User: The target is a bacterial phosphohistidine phosphatase.

Target sequence: MQDSQRQLTVRGQHEVNQMALWLQQHYAAFDWIWASPYTRTRQTAELMLAKQAPFSQLDIVPELVPDGDAAVFKSYLDARLADTPDARVLLVSHMPLVSFLVEAFSQPGQTPVFSTAQLACIDYRPERGGRLLERLSPQELALLSV

Starting minibinder: DDDDDDFDEDDVRDVVRRLRRLSGNSRFLRRIGSFSYRDIERIFRQNSQFRQFMRLFRLFRRRGGSGDEFRQLLYEFIQYLAAYLAQ

In silico complex, binder last:
Amino acid sequence: MQDSQRQLTVRGQHEVNQMALWLQQHYAAFDWIWASPYTRTRQTAELMLAKQAPFSQLDIVPELVPDGDAAVFKSYLDARLADTPDARVLLVSHMPLVSFLVEAFSQPGQTPVFSTAQLACIDYRPERGGRLLERLSPQELALLSV
Amino acid sequence: DDDDDDFDEDDVRDVVRRLRRLSGNSRFLRRIGSFSYRDIERIFRQNSQFRQFMRLFRLFRRRGGSGDEFRQLLYEFIQYLAAYLAQ
Repeated sequence: MQDSQRQLTVRGQHEVNQMALWLQQHYAAFDWIWASPYTRTRQTAELMLAKQAPFSQLDIVPELVPDGDAAVFKSYLDARLADTPDARVLLVSHMPLVSFLVEAFSQPGQTPVFSTAQLACIDYRPERGGRLLERLSPQELALLSV
Repeated sequence: DDDDDDFDEDDVRDVVRRLRRLSGNSRFLRRIGSFSYRDIERIFRQNSQFRQFMRLFRLFRRRGGSGDEFRQLLYEFIQYLAAYLAQ
């Protein structure tokens, strides 16, 4: 009924698991997984965490809800990165905010449209800004992994 | 910039027109299609998520993209409207 309480579908869970395995195989473990409090983003984050290292920490971050403010969130993350500049972070959020998160951490106007379980990888440092390296969907992964 | 500060009525009219073309096949979409521009402007001024979607549509029009990407953006916007109206 309430959008914040809607769960991932069975297909959605499968797609997230595919992406979690891909991240585990291609990227070093994340220090932080930060997720919106919505049920489906919590489910996504827990599936991601299951493939991560024992040191990986999952936190619920209210600023990642669909109507969050990307600039406010960026200020918060930049403050945390100042203390831990090499932290690897996975953000779990929603449209439309996630498109503006990519913009905030890369370049103005770079607002890719996301579908379920799609990820965007950004090489970012607060002092230099960021660059969008790649985007990957479960559909593209299925084509590549065979 | 000045474009980012103001509601662009032409962009909103284009999005609403596209939604109305879809609405003929759904009670929900038909309800959305019946909103006046005054209703939409009120929602725009009062709702940040609506404003962010309108900005995405404007940016998409400027940068371009595939028809599939546009349909995905439109689908996400329809899902947002469904959740908003169900409140």

Reply: All structures and binding outcomes here are computed, and none has been tested by experiment.

User: What happens on changing the binder's phenylalanine 60 to leucine?

Reply: Computed binding is essentially unchanged, so the starting design remains the current lead. Phe60 has no steady contact, whereas leucine reaches target Val113. However, binder Glu69 loses Val113, and binder Leu56 trades target Pro96 and Thr111 for Met95, so gains and losses may cancel.

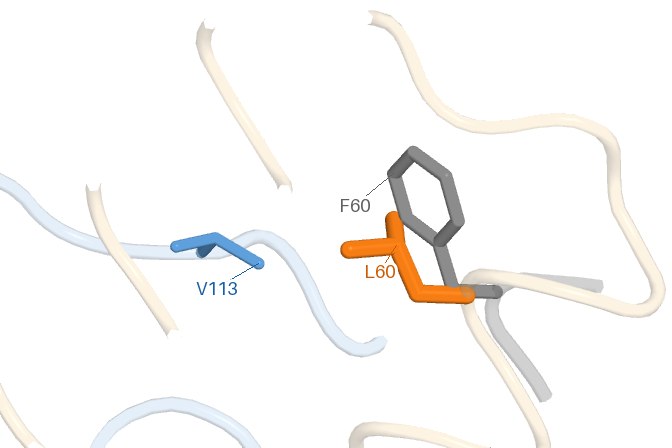
Phenylalanine 60 to leucine beside Val113, with the old side chain gray, the new one orange and target residues blue. Only one of the repeated predictions is pictured each time, with dashes for its possible hydrogen bonds; the description keeps to bonds found in a majority of the models.

User: And glutamine 49 to isoleucine, in the binder's fourth helix?

Reply: This is predicted to bind much more tightly and becomes the current lead. Isoleucine keeps glutamine's contacts with target Pro66 and Asp67 but drops Pro96. New hydrogen bonds join binder Ser48 to Asp67 and binder Tyr80 to target Arg40. A branched, nonpolar side chain may settle better against this target loop, helping its neighbors engage.

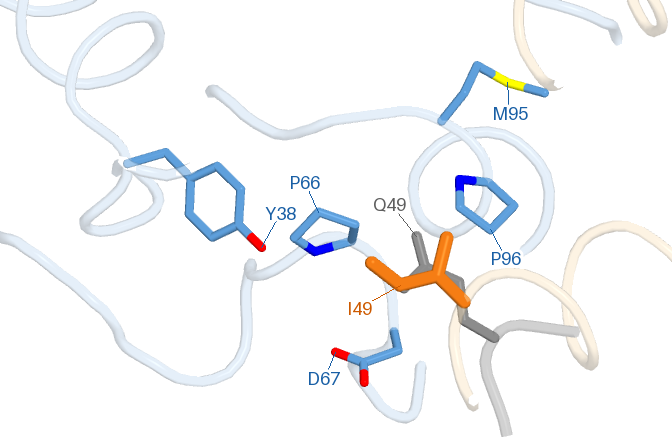
Glutamine 49 to isoleucine near target Pro66, Asp67 and Pro96.

User: What about arginine 55 to tryptophan, glutamate 69 to arginine, leucine 73 to phenylalanine and tyrosine 80 to asparagine together?

Reply: Computed binding falls sharply, and the edits are dropped. In the current lead, Arg55 rests against target Phe100, Glu69 and Leu73 meet target Val113, and Tyr80 hydrogen-bonds to target Arg40 and the Met95 backbone. The variant cannot be placed reliably, so its contacts are unknown.

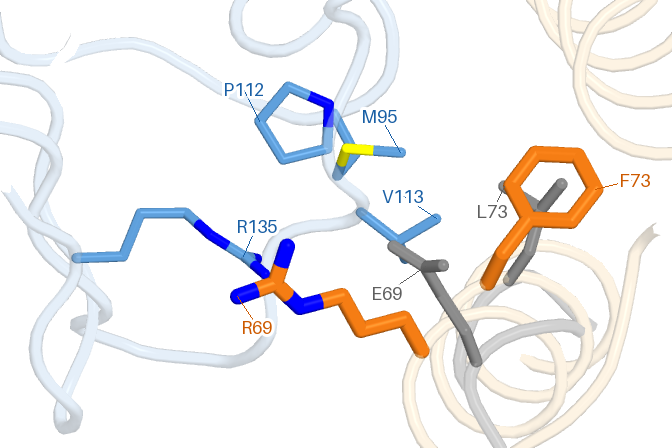
Glutamate 69 to arginine and leucine 73 to phenylalanine, overlaid on the earlier pose near target Met95 and Val113.

User: How does phenylalanine 53 to isoleucine fare?

Reply: It is expected to be a much weaker binder and is set aside. Phe53, in the fourth helix, covers target Met95 and Pro96, while isoleucine reaches only Pro96. Binder Leu73 also loses target Val113, and Glu69 and Tyr80 lose hydrogen bonds. The ring probably fills space that the smaller side chain cannot.

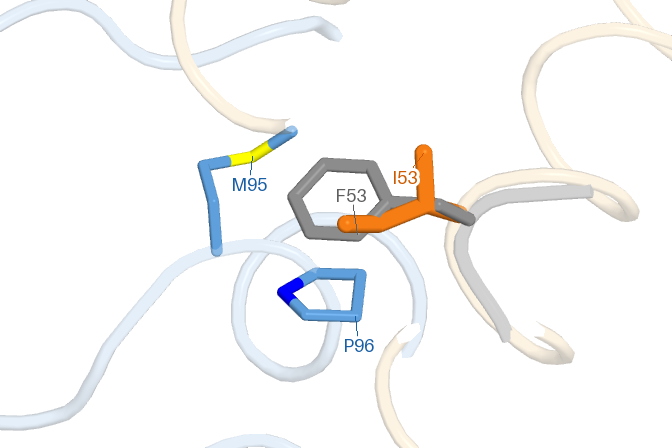
Phenylalanine 53 to isoleucine beside target Met95 and Pro96.

User: Suppose we change leucine 56 to glutamate, arginine 63 to isoleucine, leucine 73 to proline and glutamate 76 to arginine?

Reply: Predicted binding is far weaker, so the current lead stays. No dependable bound structure emerges. Binder Leu56 normally lies against target Pro96, Ser99, Phe100 and Thr111, a largely nonpolar patch likely to resist a charge. Proline could also distort the binder's fifth helix, though neither effect is isolated.

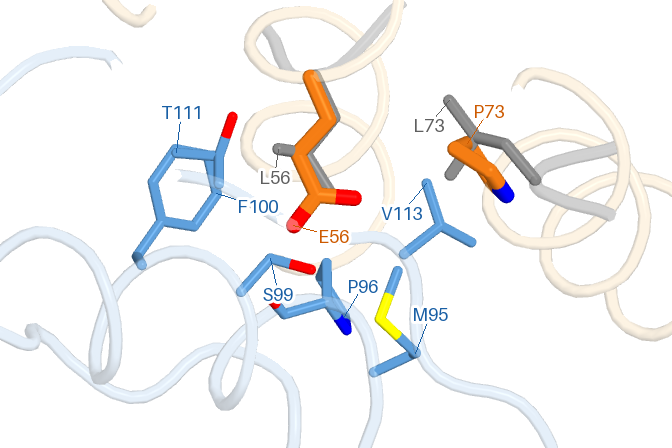
Leucine 56 to glutamate and leucine 73 to proline, overlaid on the earlier pose near target Pro96, Phe100 and Val113.

User: What of serine 48 to arginine, glutamine 52 to valine, arginine 63 to asparagine and tyrosine 80 to serine?

Reply: Computed binding goes down steeply, and none is kept. Binder Arg48 gains a salt bridge to target Asp69, and Val52 adds target Phe100, but Ser80 loses tyrosine's hold on target Arg40, Pro66 and Met95. That loss is a plausible cause, though the edits cannot be separated.

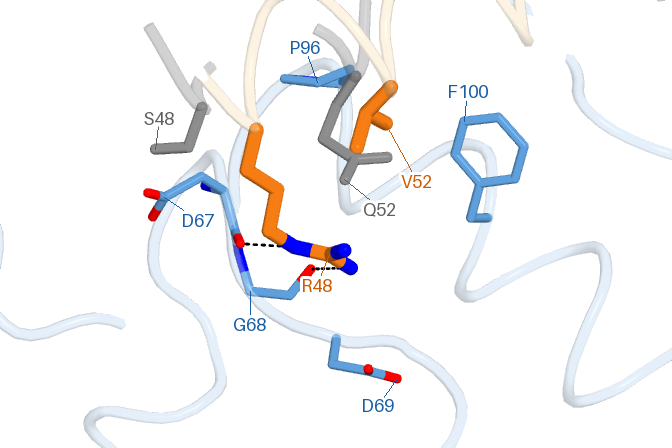
Serine 48 to arginine and glutamine 52 to valine near target Asp67, Asp69, Pro96 and Phe100.

User: And leucine 73 to arginine alone?

Reply: This variant is predicted to bind far more weakly and is discarded. Leucine sits against target Val113, whereas with arginine the binder's placement becomes uncertain. A long, charged side chain probably suits that nonpolar spot poorly.

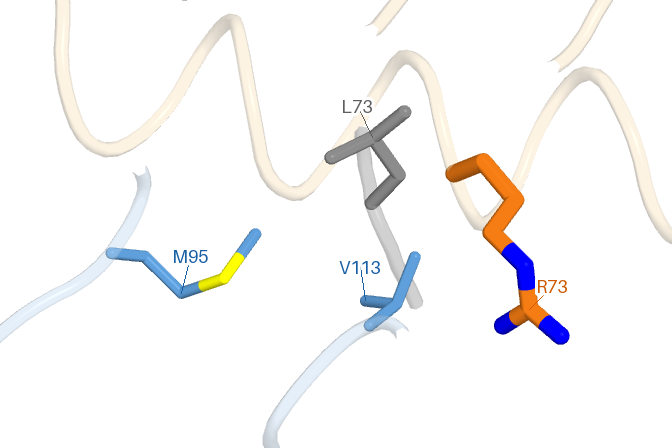
Leucine 73 to arginine near target Met95 and Val113.

User: What about just glutamate 69 to arginine?

Reply: A much weaker binder is expected, leaving the current lead in place. Glu69, in the fifth helix, touches target Val113 and hydrogen-bonds to its backbone, while arginine only grazes it. The extra length or reversed charge may fit badly here.

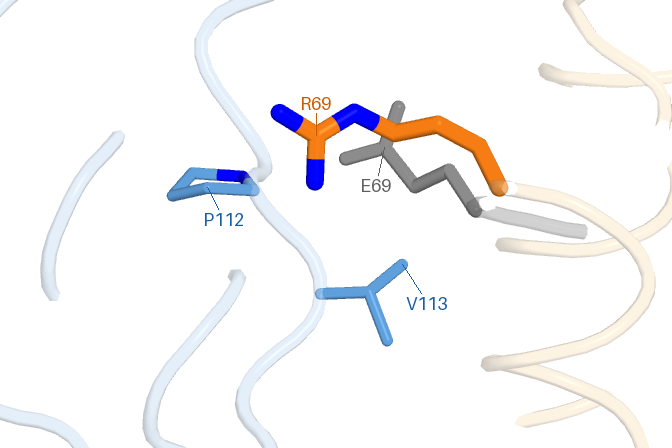
Glutamate 69 to arginine beside target Pro112 and Val113.

User: How about serine 48 to alanine, leucine 59 to isoleucine, glutamate 76 to arginine and alanine 83 to aspartate?

Reply: Computed binding drops a long way, so these are left behind. Binder Arg76 adds a hydrogen bond to the backbone of target Phe114, but Ala48 loses serine's bond to target Asp67, and binder Tyr80 loses target Arg40. Position 59 stays marginal, and Asp83 meets mixed charges. No single culprit stands out.

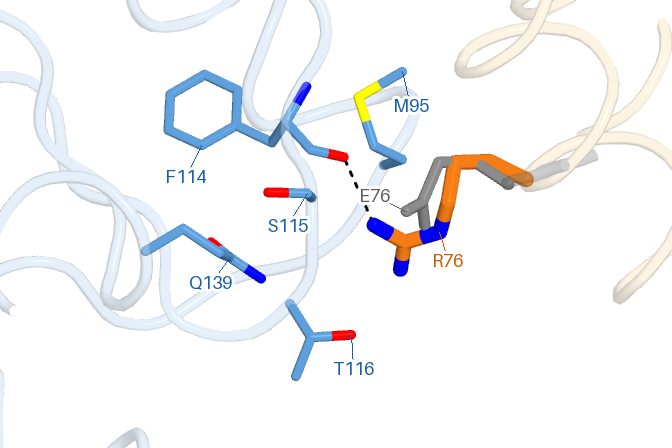
Glutamate 76 to arginine near target Met95, Phe114 and Ser115.

User: What does alanine 83 to aspartate do by itself?

Reply: Predicted binding holds about level, and the current lead stands. Alanine touches target Asp3. Aspartate forms a salt bridge with target Arg6 but sits near Asp3's like charge, while binder Glu69 and Tyr80 lose hydrogen bonds. These effects may offset each other, and this edit alone does not explain the previous round.

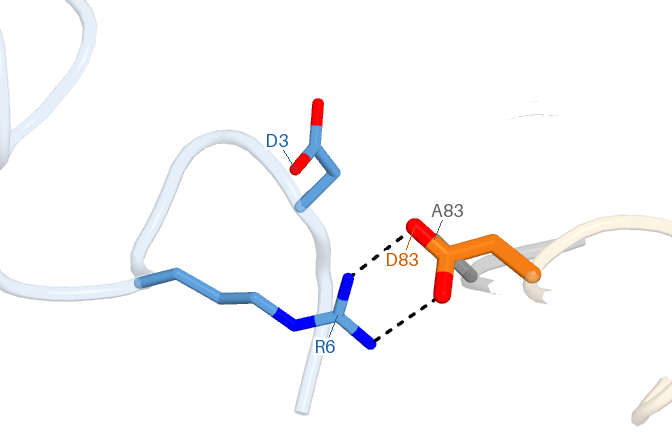
Alanine 83 to aspartate beside target Asp3 and Arg6.

User: And glutamine 52 to alanine, phenylalanine 60 to leucine, glutamate 76 to histidine and alanine 83 to phenylalanine?

Reply: The combination is predicted to bind more tightly and becomes the current lead. Binder Ala52 keeps target Pro96, and Leu60 reaches target Val113. His76 retains target Met95 and adds a hydrogen bond to the Phe114 backbone, while Phe83 spreads across target Gln2, Asp3 and Arg6. The broader coverage may help, but no edit earns individual credit. Binder Glu69 loses its backbone bond, so that bond appears dispensable.

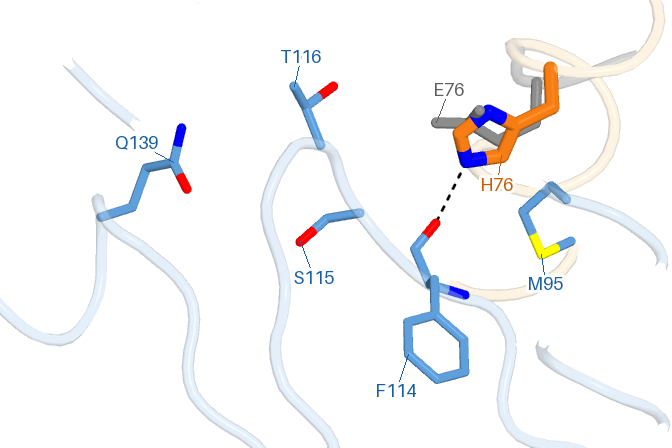
Glutamate 76 to histidine near target Met95, Phe114 and Ser115.

User: What about glycine 24 to alanine, in a binder loop?

Reply: Computed binding goes down greatly, and glycine stays. Neither residue steadily touches the target, so contacts do not explain this. The loop may need a backbone shape that glycine adopts more easily.

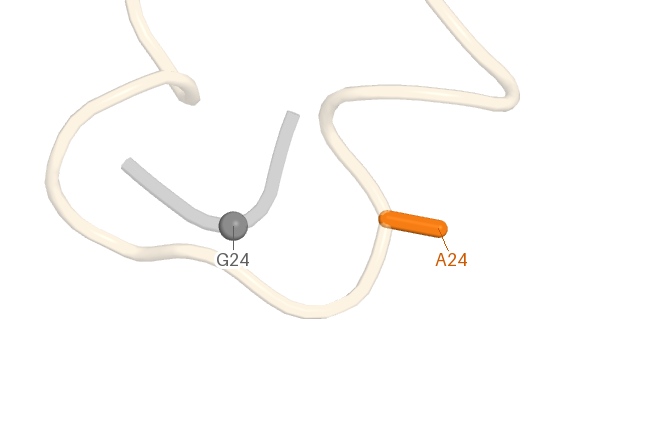
Glycine 24 to alanine, with the old binder overlaid on the new pose and no target residue close enough to draw.

User: What follows from aspartate 1 to asparagine, serine 34 to arginine, phenylalanine 44 to alanine and serine 48 to alanine?

Reply: It is expected to bind about as well, so the current lead is retained. The first three positions make no steady target contact before or after. Ala48 gives up the hydrogen bond to target Asp67, while binder Ile49 and Leu56 regain target Pro96, perhaps compensating.

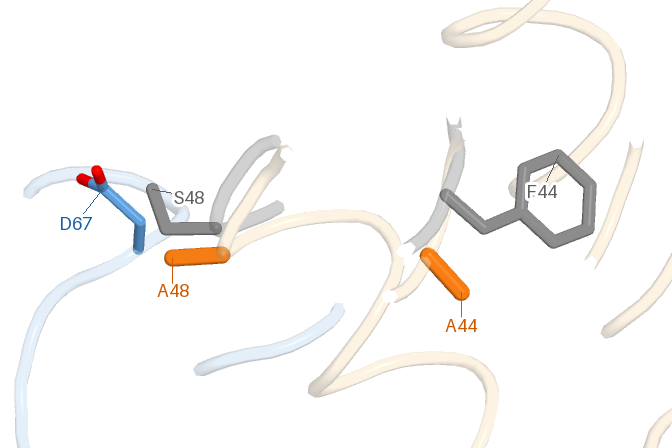
Serine 48 to alanine and phenylalanine 44 to alanine, shown with target Asp67.

User: And serine 48 to tyrosine, phenylalanine 53 to tyrosine, leucine 60 to arginine and leucine 73 to arginine?

Reply: This is predicted to bind much more weakly and is not kept. Its bound position is unresolved. Both leucines face target Val113, and arginine at binder position 73 already fares badly alone, so it may account for the decline. The tyrosines cannot be judged separately.

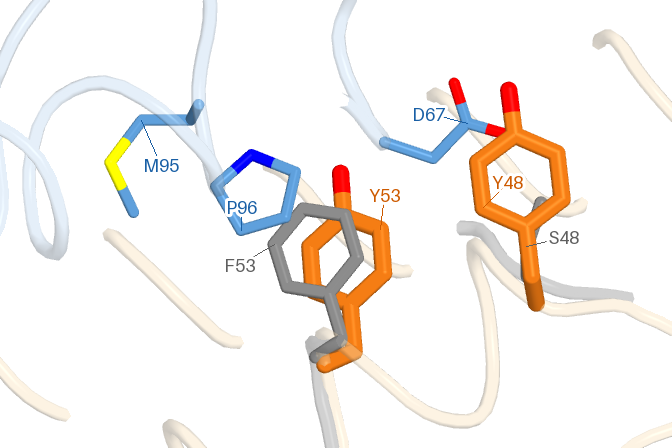
Serine 48 to tyrosine and phenylalanine 53 to tyrosine, overlaid on the earlier pose near target Asp67, Met95 and Pro96.

User: How does glutamine 72 to methionine compare?

Reply: Computed binding hardly moves, and the current lead stays. Gln72, in the fifth helix, touches target Val113, Phe114 and Ser115, and methionine keeps all but Phe114. Similar length may matter more than polarity here.

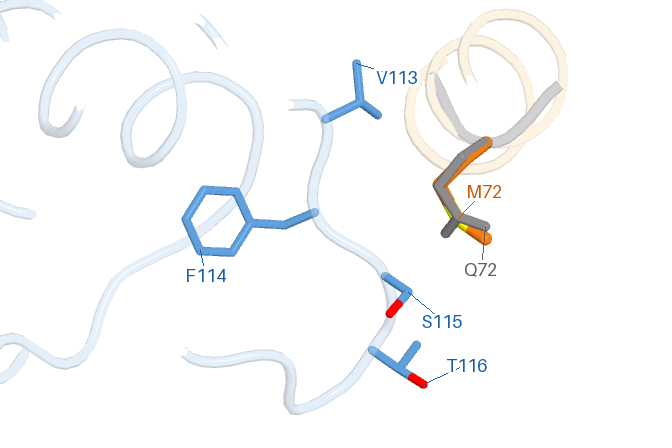
Glutamine 72 to methionine beside target Val113, Phe114 and Ser115.

User: What about phenylalanine 53 to methionine, arginine 55 to glutamate, glutamate 69 to isoleucine and glutamine 72 to leucine?

Reply: A far weaker binder is expected, and the edits are dropped. No trustworthy placement shows the new contacts. Removing the binder's Phe53 ring from target Met95 and Pro96 could again hurt, but the edits facing target Phe100 and Val113 may contribute.

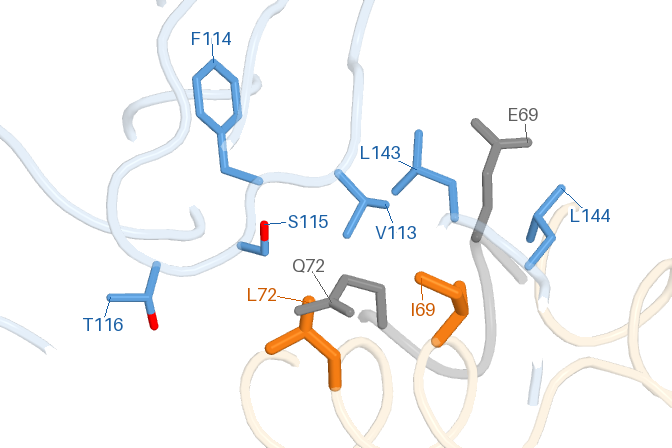
Glutamine 72 to leucine and glutamate 69 to isoleucine near target Val113, Phe114 and Ser115.

User: Which design is best overall?

Reply: It is the current lead, carrying Ile49, Ala52, Leu60, His76 and Phe83. It has a confidently modelled interface and is predicted to bind much more tightly than the start.

Final sequence: DDDDDDFDEDDVRDVVRRLRRLSGNSRFLRRIGSFSYRDIERIFRQNSIFRAFMRLFRLLRRRGGSGDEFRQLLYHFIQYLAFYLAQ

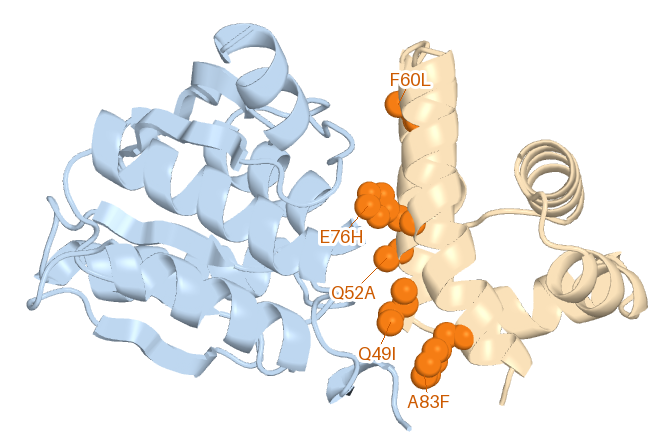
The final complex, with the target pale blue, the binder pale orange and side chains that differ from the start as orange spheres.

User: What does this target want from a binder?

Reply: The predictions favor largely nonpolar contacts from the binder's fourth and fifth helices. The clearest cases are Ile49 against target Pro66 and Asp67, Phe53 over target Met95 and Pro96, and Leu73 against target Val113. Binder Leu56 beside target Phe100, and Tyr80 bonding to the Met95 backbone, also look worth keeping, though both change only in groups. Binder His76 and Phe83 extend coverage to target Phe114 and Arg6, with support only as part of a combination.

Binder positions 48, 60 and 72 tolerate some change. The predictions disfavor arginine at 69 or 73, isoleucine at 53 and alanine in place of loop Gly24, and an added salt bridge does not by itself ensure tighter computed binding.